# Mutating an antibody Fv against a bacterial integrase

The target is an integrase from a Betaproteobacteria bacterium, possibly a single domain of it.

Target sequence: MSRRRPKPVWERAYKGHVLWLGRQKLGKVSLAGEARYTWEAAGKAGATDDLDKAKKAVELAVLVADKQRDLFD

Starting Fv, with heavy (H:) and light (L:) chains each numbered sequentially: VH: EVQLVESGAEVVKPGASVKMSCKASGYDFSRKDLHWIKQTPGQGLEWIGAIFPDDGDTSYTQKFKVKATLTSDKSSSTAYMQLSSLTSEDSAVYFCARERRTDEEVKTYWGQGTSVTVSS VL: DIVMTQSPASLTVSLGQRATISCRASKSSSSDFSKEIHWYQQRPGQPPKLLIYLISNLASGVPARFNGSGSGTDFTLNIHPVEEEDAATYYCQHLGYPPFTFGSGTKLEIK

Computed backbone of the complex, before any changes:
């Protein structure tokens, strides 16, 4: 019987989004001002004017830090 | 099942403070922000603020930034709101609420409200 | 802060007819937040109940006679046909960026 691995899930928080793997917070995106997002994950951080780019930056930082690259299949 | 149970009604004097609670169950309390909403009698809803219990981060509507203080206790899964320097304008029902949003649905969960009456 | 202007403040509708409630945001946010509009129903003595999320999606258990629509800054809740149980107060809410402001409410009465 194979066991499916839990996958990271984005959840909305009060002014941003948090990436969760179960109870572990992997990273977050915060709205830092009008059309400005900051993100942080895996010891890295950045900023962008686009939510999707911020989310992808978090996911990439997590992927690079995690040698098991199937977290986001 | 998700439940939010708020503390009981308060009758308080002007100038005092009151601290109400919202006990959460049925989900991981630290993982999701909890919101507080004021409703005056016969009037609309006002968003007061939110707390993210994971790190204690808060956000407030400017009007409430001095009036309200949001805290939480992860070990008891309880959020708190303190209102200071009470006046008759603070007489209201106060709700705690959360949103659950997944790819498939959005749900909201609300406490039953805490009634605060400020009277001399 | 985004101000949600809701109209009318009060509405009386005959059983079986259409109730139309509008909500206008004081400014349009970016595409990331332009869809962050919810509608709530509140019966006396109860907390609000989610009816419509993200402009037009019915919440679980909400009858199809409720319909949400809109774009930009203008949003509408329609109830058709209106039934006796729909007598309540209705609120819109913007959830794009804090503060998450509500409209002032519309009290619906059935005659």
């Amino acid at each position: 019987m194979s066991r499916r691995r839990p996958k990271p899930v984005w959840e909305r928080a009060y002014k941003g989004h948090v990436l969760w793997l179960g109870r572990q917070k992997l990273g977050k995106v915060s709205l830092a001002g009008e059309a400005r997002y900051t993100w942080e994950a895996a010891g890295k951080a950045g900023a962008t004017d686009d939510l999707d780019k911020a989310k992808k930056a978090v996911e990439l930082a997590v992927l690079v830090a995690d040698k098991q690259r199937d977290l986001f299949d | 099942e998700v439940q939010l149970v708020e503390s009981g009604a308060e009758v308080v004097k002007p100038g005092a403070s009151v601290k109400m609670s919202c006990k959460a169950s049925g989900y991981d309390f630290s993982r999701k922000d909890l919101h507080w909403i004021k409703q005056t009698p016969g009037q609309g809803l006002e968003w007061i603020g939110a707390i993210f219990p994971d790190d204690g981060d808060t956000s407030y509507t400017q009007k409430f930034k001095v009036k309200a203080t949001l805290t939480s206790d992860k070990s008891s899964s309880t959020a708190y709101m303190q209102l200071s320097s009470l006046t008759s304008e603070d007489s209201a029902v106060y709700f705690c609420a959360r949103e659950r949003r997944t790819d498939e649905e959005v749900k909201t969960y609300w406490g039953q409200g805490t009634s605060v009456t400020v009277s001399s | 802060d985004i101000v949600m202007t809701q109209s009318p403040a009060s509405l009386t509708v005959s059983l079986g007819q259409r109730a139309t409630i509008s909500c206008r945001a004081s400014k349009s946010s970016s595409s990331d937040f332009s869809k962050e509009i919810h509608w709530y129903q509140q019966r006396p003595g109860q907390p609000p109940k989610l009816l419509i999320y993200l402009i037009s999606n019915l919440a679980s258990g909400v009858p199809a006679r409720f319909n949400g629509s809109g774009s930009g800054t203008d949003f509408t809740l329609n109830i058709h046909p209106v039934e006796e149980e729909d007598a309540a107060t209705y609120y819109c809410q913007h959830l794009g960026y804090p503060p998450f402001t509500f409209g002032s409410g519309t009290k619906l009465e059935i005659k």

Every structure and binding effect described here, however plausible, is a computed prediction rather than a measurement.

## Trial 1: H:R31→K

In CDR-H1, H:R31 forms a salt bridge with the target's E11, rests against W20 and hydrogen-bonds to the G22 backbone (target residues carry no prefix). With lysine, the design ranks about the same, so the starting Fv remains the parent sequence.

H:K31 keeps the W20 and G22 contacts and touches R23, while H:R100 now pairs with E11. That handover may offset the lost bridge.

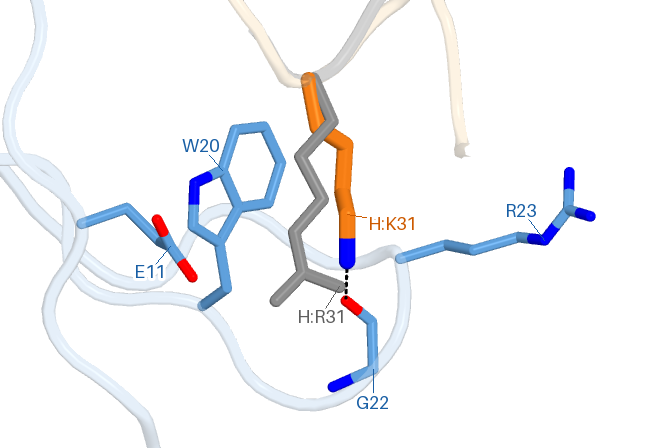
H:R31→K near E11, W20, G22 and R23, with the old side chain gray, the new one orange and target residues blue. Only one of the repeated predictions is pictured each time, with dashes for its possible hydrogen bonds; only those that persist from model to model count as bonds in the text.

## Trial 2: H:D33→F, H:S59→Y, L:G96→R, L:Y97→R

H:D33 lies against A13 and Y14, and H:S59 also touches Y14. In CDR-L3, the L:G96 backbone bonds to R12, and L:Y97 contacts the target's L31.

The variant ranks worse and is dropped. It has no reliable modelled pose, but larger rings could crowd Y14, and added arginines could repel R12.

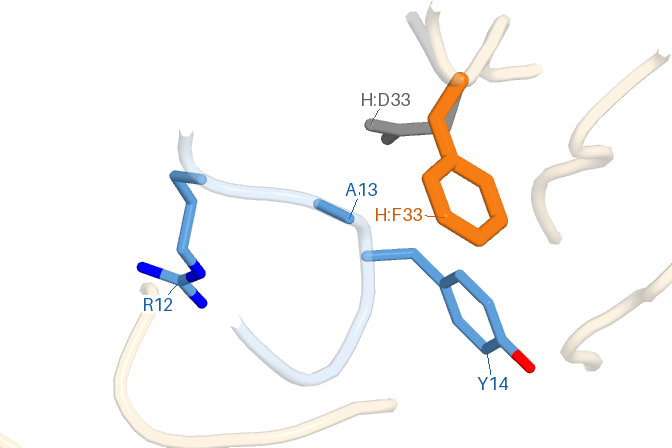
H:D33→F laid onto the parent's pose, with R12, A13 and Y14.

## Trial 3: L:F33→W

L:F33, in CDR-L1, leans on the target's L31. Enlarging the ring leaves the ranking essentially unchanged, and phenylalanine stays. The tryptophan contacts E34 instead, while H:H35 meets Y14, which looks like an even trade.

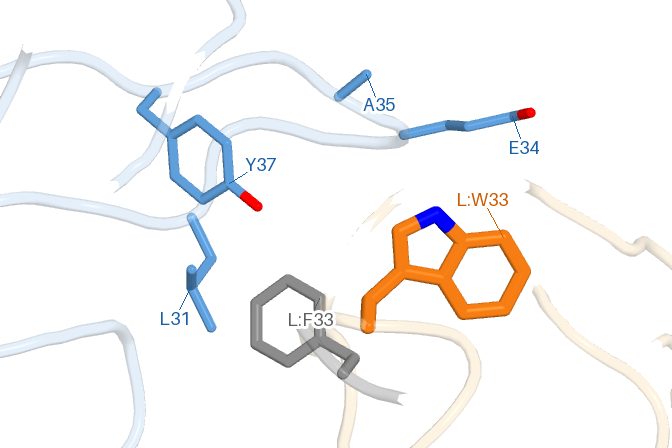
L:F33→W with the target's L31, E34, A35 and Y37.

## Trial 4: H:D33→Y, L:S30→P, L:I55→A, L:L95→G

H:D33 touches A13 and Y14, and the L:L95 backbone bonds to R12. Neither L:S30 nor L:I55 makes a lasting target contact.

This set ranks worse and is discarded. Its placement on the target is uncertain, so contacts cannot explain the result. Tyrosine may be too bulky, or glycine may loosen CDR-L3.

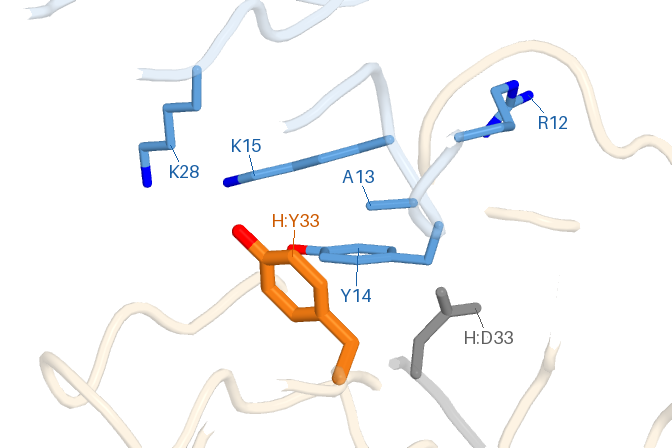
H:D33→Y with target residues including R12, A13 and Y14.

## Trial 5: L:Y97→F

L:Y97 sits against the target's L31, and this mutation removes its hydroxyl. The design ranks level with the parent sequence and is not kept. Phenylalanine makes the same contact, suggesting that the hydroxyl contributes little.

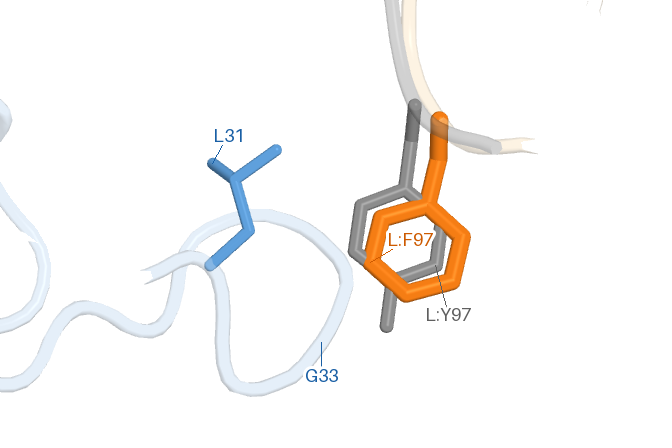
L:Y97→F beside the target's L31 and G33.

## Trial 6: L:L95→K

L:L95, in CDR-L3, holds R12 through a backbone hydrogen bond. Lysine here ranks better, and the variant becomes the parent sequence.

The backbone bond persists, and the gains appear on the heavy chain: H:K32 touches E11, H:R100 forms a salt bridge with it, and H:R101 pairs backbone to backbone with R12. Since lysine adds no target contact itself, the effect is probably indirect, perhaps a polar side chain letting the neighboring loops settle differently.

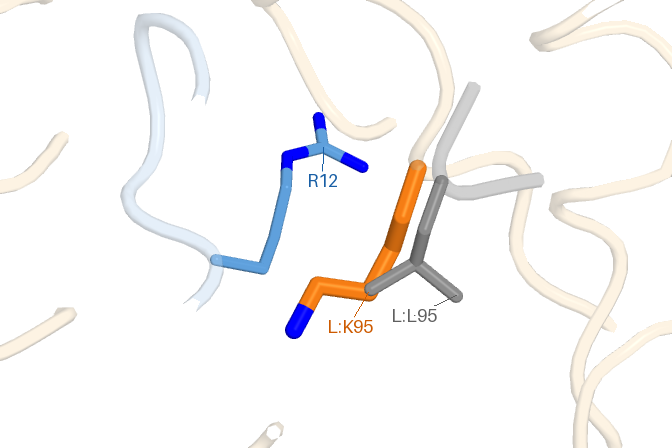
L:L95→K next to R12.

## Trial 7: H:D57→L, H:T58→V, H:R100→A, L:F33→R

In CDR-H2, H:D57 and H:T58 hydrogen-bond to Y14, and H:D57 also pairs with K15. H:R100 bridges to E11, while L:F33 touches the target's L31 and Y37. Together, the mutations make no real difference to the ranking, and none is retained.

Both salt bridges go, although the backbone bonds to Y14 survive and H:D55 picks up K15. L:R33 adds hydrogen bonds to Y37 and the backbones of G33, E34 and R36. Gains and losses plausibly cancel.

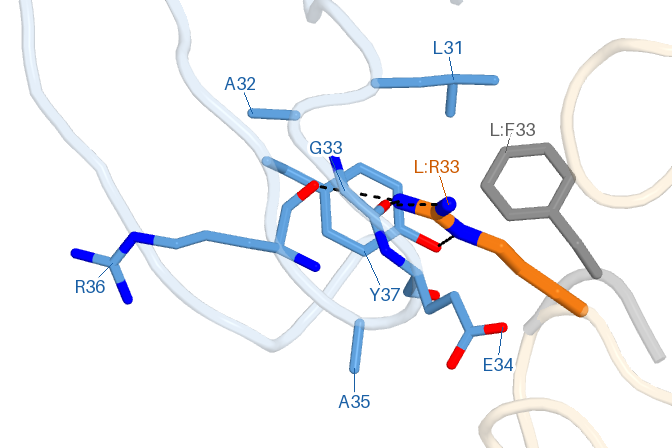
L:F33→R along the target stretch from L31 to Y37.

## Trial 8: H:R101→Q

H:R101, in CDR-H3, lies against R12 and bonds to its backbone, bringing two positive charges close. Glutamine ranks about the same, so the parent sequence stands.

The like-charge pairing disappears and the other R12 contacts remain, but L:D32 lets go of the target's L51. The backbone bond may matter more here than the charge.

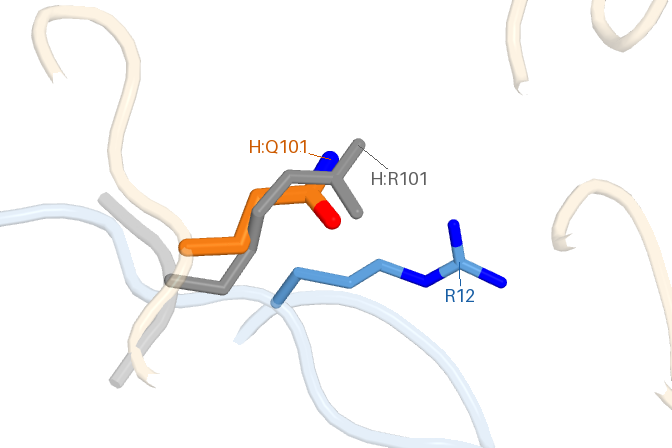
H:R101→Q beside R12.

## Trial 9: H:D57→Y, H:T58→A, L:F33→E, L:P98→A

H:D57, H:T58 and L:P98 all contact Y14, with H:D57 also bridging to K15. L:F33 rests on the target's L31 and Y37.

The combination ranks worse and is set aside, with no dependable pose to inspect. A carboxylate on that largely hydrophobic patch could be costly, though the other mutations may share the blame.

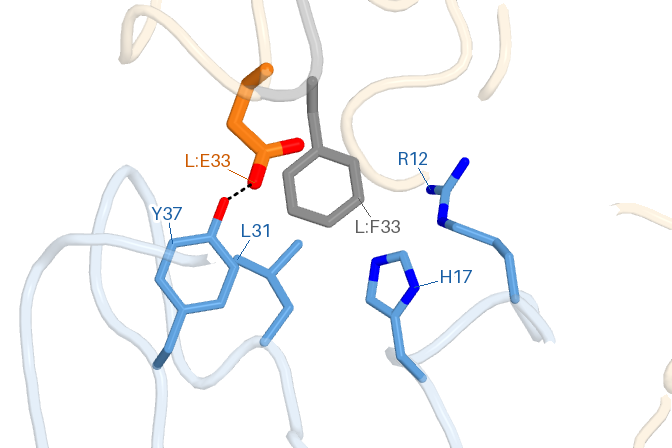
L:F33→E with the target's R12, H17, L31 and Y37.

## Trial 10: H:R31→Q, L:S29→I, L:G96→D, L:Y97→D

H:R31 engages E11, W20 and G22, while L:S29 only grazes E34. L:G96 bonds to R12 through its backbone, and L:Y97 covers the target's L31.

This variant ranks far worse and is rejected. The prediction settles on no clear arrangement, so explanations are tentative. Aspartate is a poor substitute for a ring against leucine, and replacing glycine may distort the backbone that holds R12.

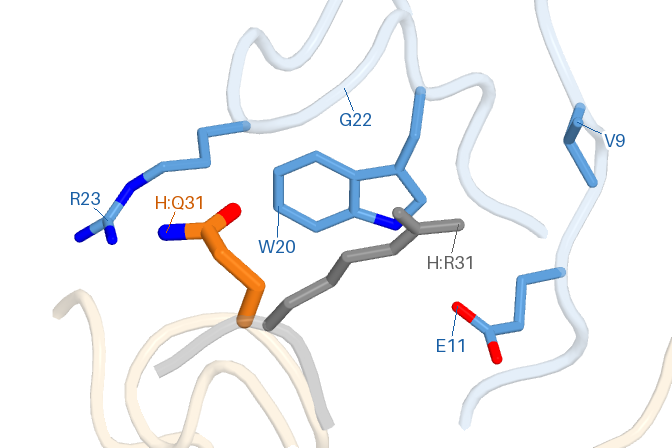
H:R31→Q laid onto the parent's pose, with V9, E11, W20, G22 and R23.

## Trial 11: H:T58→V

H:T58 uses its backbone to hydrogen-bond to Y14. With the similarly shaped valine, the ranking holds steady, and threonine stays. The bond survives, as expected of a main-chain contact, although L:D32 slips off the target's L51.

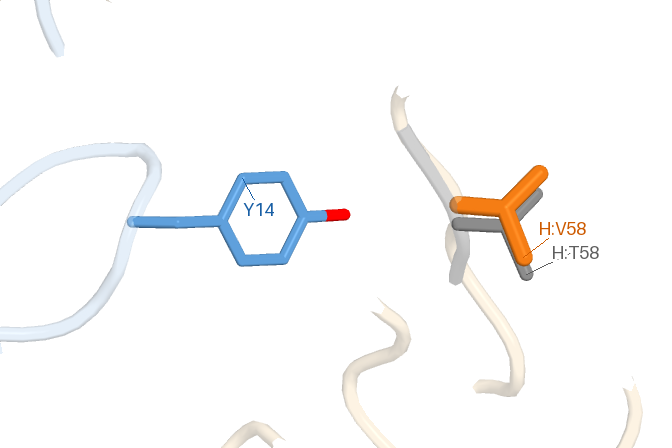
H:T58→V near Y14.

## Trial 12: L:F100→W

L:F100, in CDR-L3, presses against Y14. The tryptophan variant ranks better and is carried forward.

L:W100 keeps that contact, and H:H35 and framework residue H:W47 now touch Y14 too. A fuller aromatic enclosure seems to outweigh the costs: H:D57 loses its bonds to Y14, H:K32 loses a salt bridge to E11, and L:D32 approaches the like-charged D50.

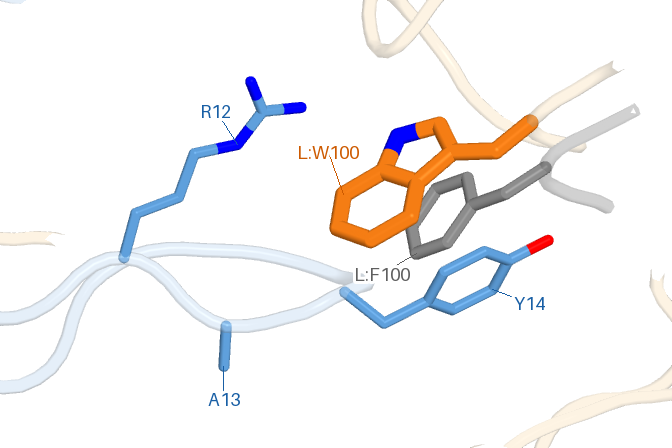
L:F100→W with R12, A13 and Y14.

## Trial 13: H:F52→V, H:R101→Q, L:F33→Y, L:P98→G

H:F52 only brushes W20 and K25, and H:R101 lies against R12. L:F33 and L:P98 both touch the target's L31, with the proline also reaching Y14. The set ranks better, and all four mutations enter the parent sequence.

L:Y33 hydrogen-bonds to the target's H17 and nestles among R12, L31, Y37 and L51. H:Q101 keeps the backbone bond to R12, while H:V52 and L:G98 make little or no contact. Tyrosine, which offers a ring and a polar tip, is a likely contributor, but its effect is not isolated.

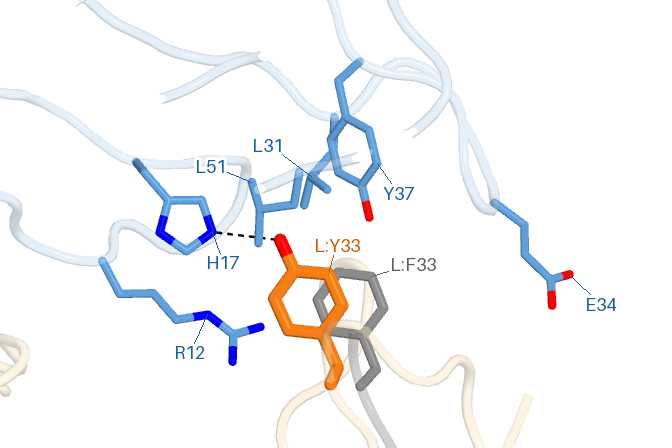
L:F33→Y among the target's R12, H17, L31, E34, Y37 and L51.

## Trial 14: H:D33→I, L:E36→T

H:D33 touches A13, while L:E36, in CDR-L1, forms a salt bridge with R12. The pair ranks far worse and is not adopted.

H:I33 contacts Y14 instead, L:T36 scarcely reaches R12, and L:Y33 loses its bond to the target's H17. A new bridge from H:D103 to K55 does not compensate. Depriving R12 of its charge partner is a plausible cause, though the isoleucine may also hurt.

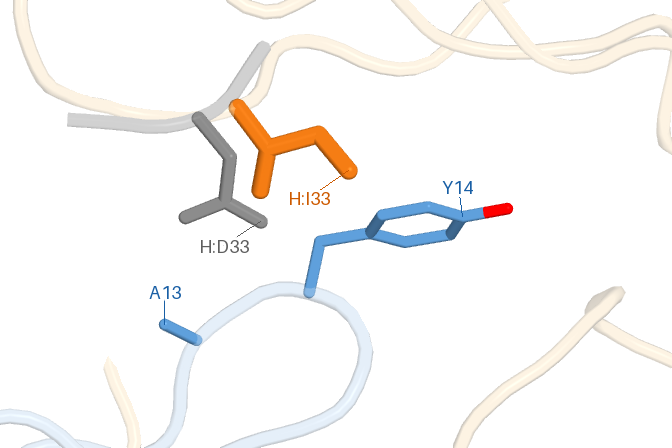
H:D33→I beside A13 and Y14.

## Trial 15: H:D28→S, H:D33→F

Both aspartates belong to CDR-H1, where H:D28 pairs with R23 and H:D33 rests on A13. Replacing them yields a design that ranks worse, so both stay.

H:S28 loses the salt bridge. H:F33 touches both A13 and Y14, but H:K32 leaves W20 and H:T102 leaves E11. Either the missing bridge or a ring that displaces its neighbors could be responsible.

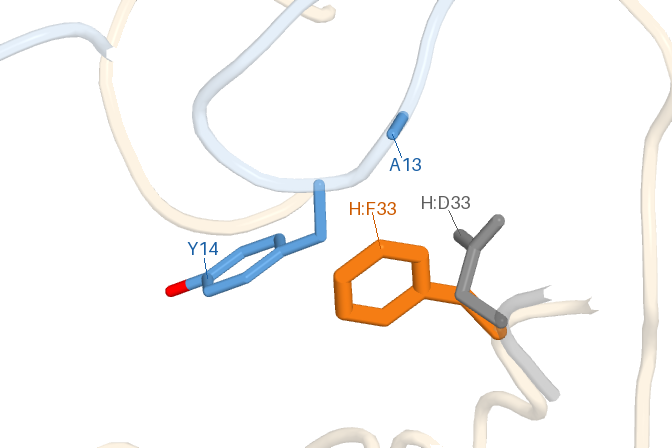
H:D33→F with A13 and Y14.

## Trial 16: H:Q101→M

H:Q101 lies along R12, their backbones hydrogen-bonded. Methionine ranks neither better nor worse, and glutamine remains.

Both interactions persist, while H:T102 gains contact with W10 and L:K95 loses its bond to R12. Arginine, glutamine and methionine all appear to serve, consistent with a mainly backbone role.

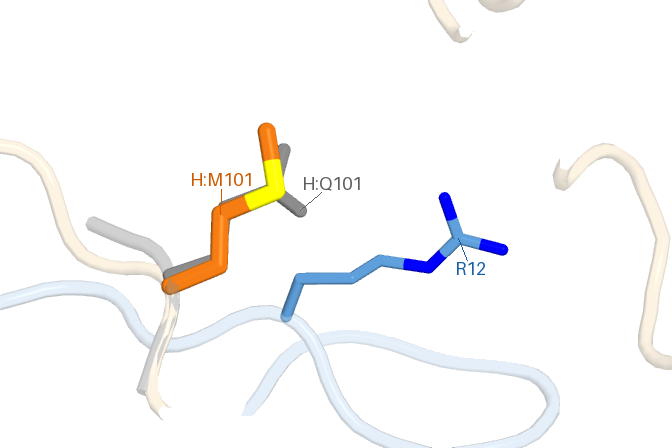
H:Q101→M next to R12.

## Trial 17: H:D103→E

H:D103, in CDR-H3, makes only glancing contact with W10 and K55. Lengthening it leaves the ranking much as it was, and the mutation is not kept. Glutamate is just as peripheral, which probably explains the tie.

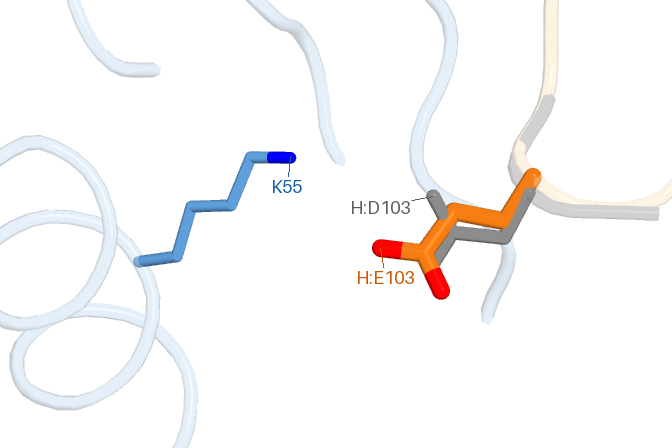
H:D103→E near K55.

## Trial 18: H:E99→H, L:K95→T

H:E99, in CDR-H3, skims E11. L:K95 bonds to R12 through its backbone but also places a positive charge nearby. This pair ranks far better and joins the parent sequence.

L:T95 keeps the bond without the charge, and H:H99 lightly touches R12. L:W100 now reaches R12 and A13, and the L:G98 backbone bonds to Y14. Easing repulsion near both E11 and R12 may allow a closer fit, although neither mutation can be credited alone.

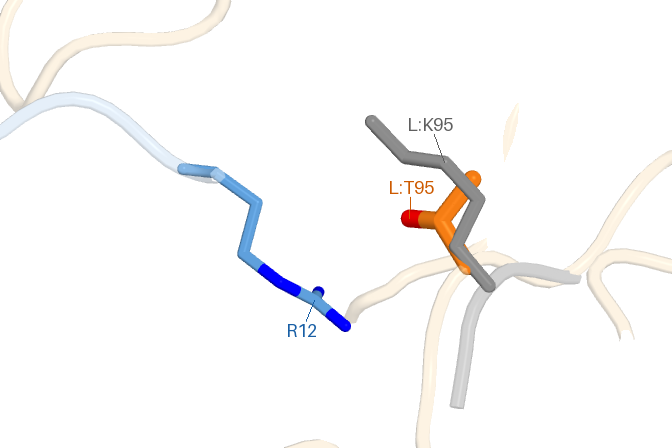
L:K95→T beside R12.

## The final design

The best design comes from trial 18 and ranks far better than the start, with a confidently predicted interface. It carries H:F52→V, H:E99→H, H:R101→Q, L:F33→Y, L:L95→T (by way of lysine), L:P98→G and L:F100→W.

Final sequence: VH: EVQLVESGAEVVKPGASVKMSCKASGYDFSRKDLHWIKQTPGQGLEWIGAIVPDDGDTSYTQKFKVKATLTSDKSSSTAYMQLSSLTSEDSAVYFCARHRQTDEEVKTYWGQGTSVTVSS VL: DIVMTQSPASLTVSLGQRATISCRASKSSSSDYSKEIHWYQQRPGQPPKLLIYLISNLASGVPARFNGSGSGTDFTLNIHPVEEEDAATYYCQHTGYGPWTFGSGTKLEIK

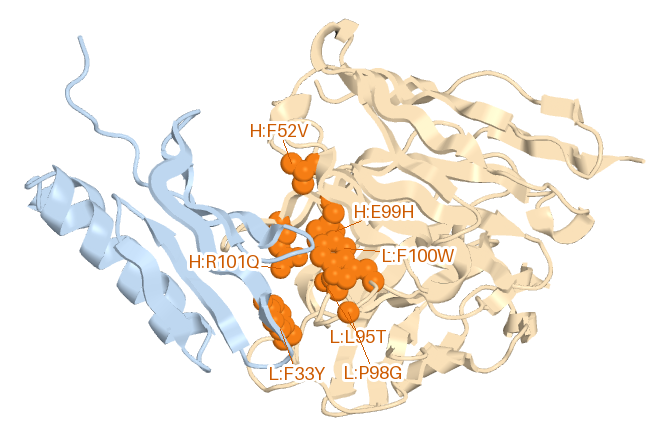
The final complex, with the target pale blue, the binder pale orange and side chains that differ from the start as orange spheres.

## What this target wants from a binder

The predictions favor a binder centered on the target's E11 to K15. Around Y14 they favor aromatic side chains: L:W100, beneficial as a single mutation, alongside H:H35 and H:W47. Charged target residues get opposite partners, with L:E36 at R12, H:K32 and H:R98 at E11, and H:D57 at K15.

R12 also takes backbone bonds from L:T95, L:G96 and H:Q101. The best design has a small, neutral, polar residue at the first and glycine at the second, while the third tolerates several long side chains. Against the target's L31, rings fare well: L:Y33, which also bonds to H17 on the target, and tyrosine or phenylalanine at L:97.

The predictions disfavor bulky replacements for H:D33, charged residues at L:96 and L:97, and loss of the L:E36 salt bridge. Each of these warnings comes from combined mutations, so the individual costs remain uncertain.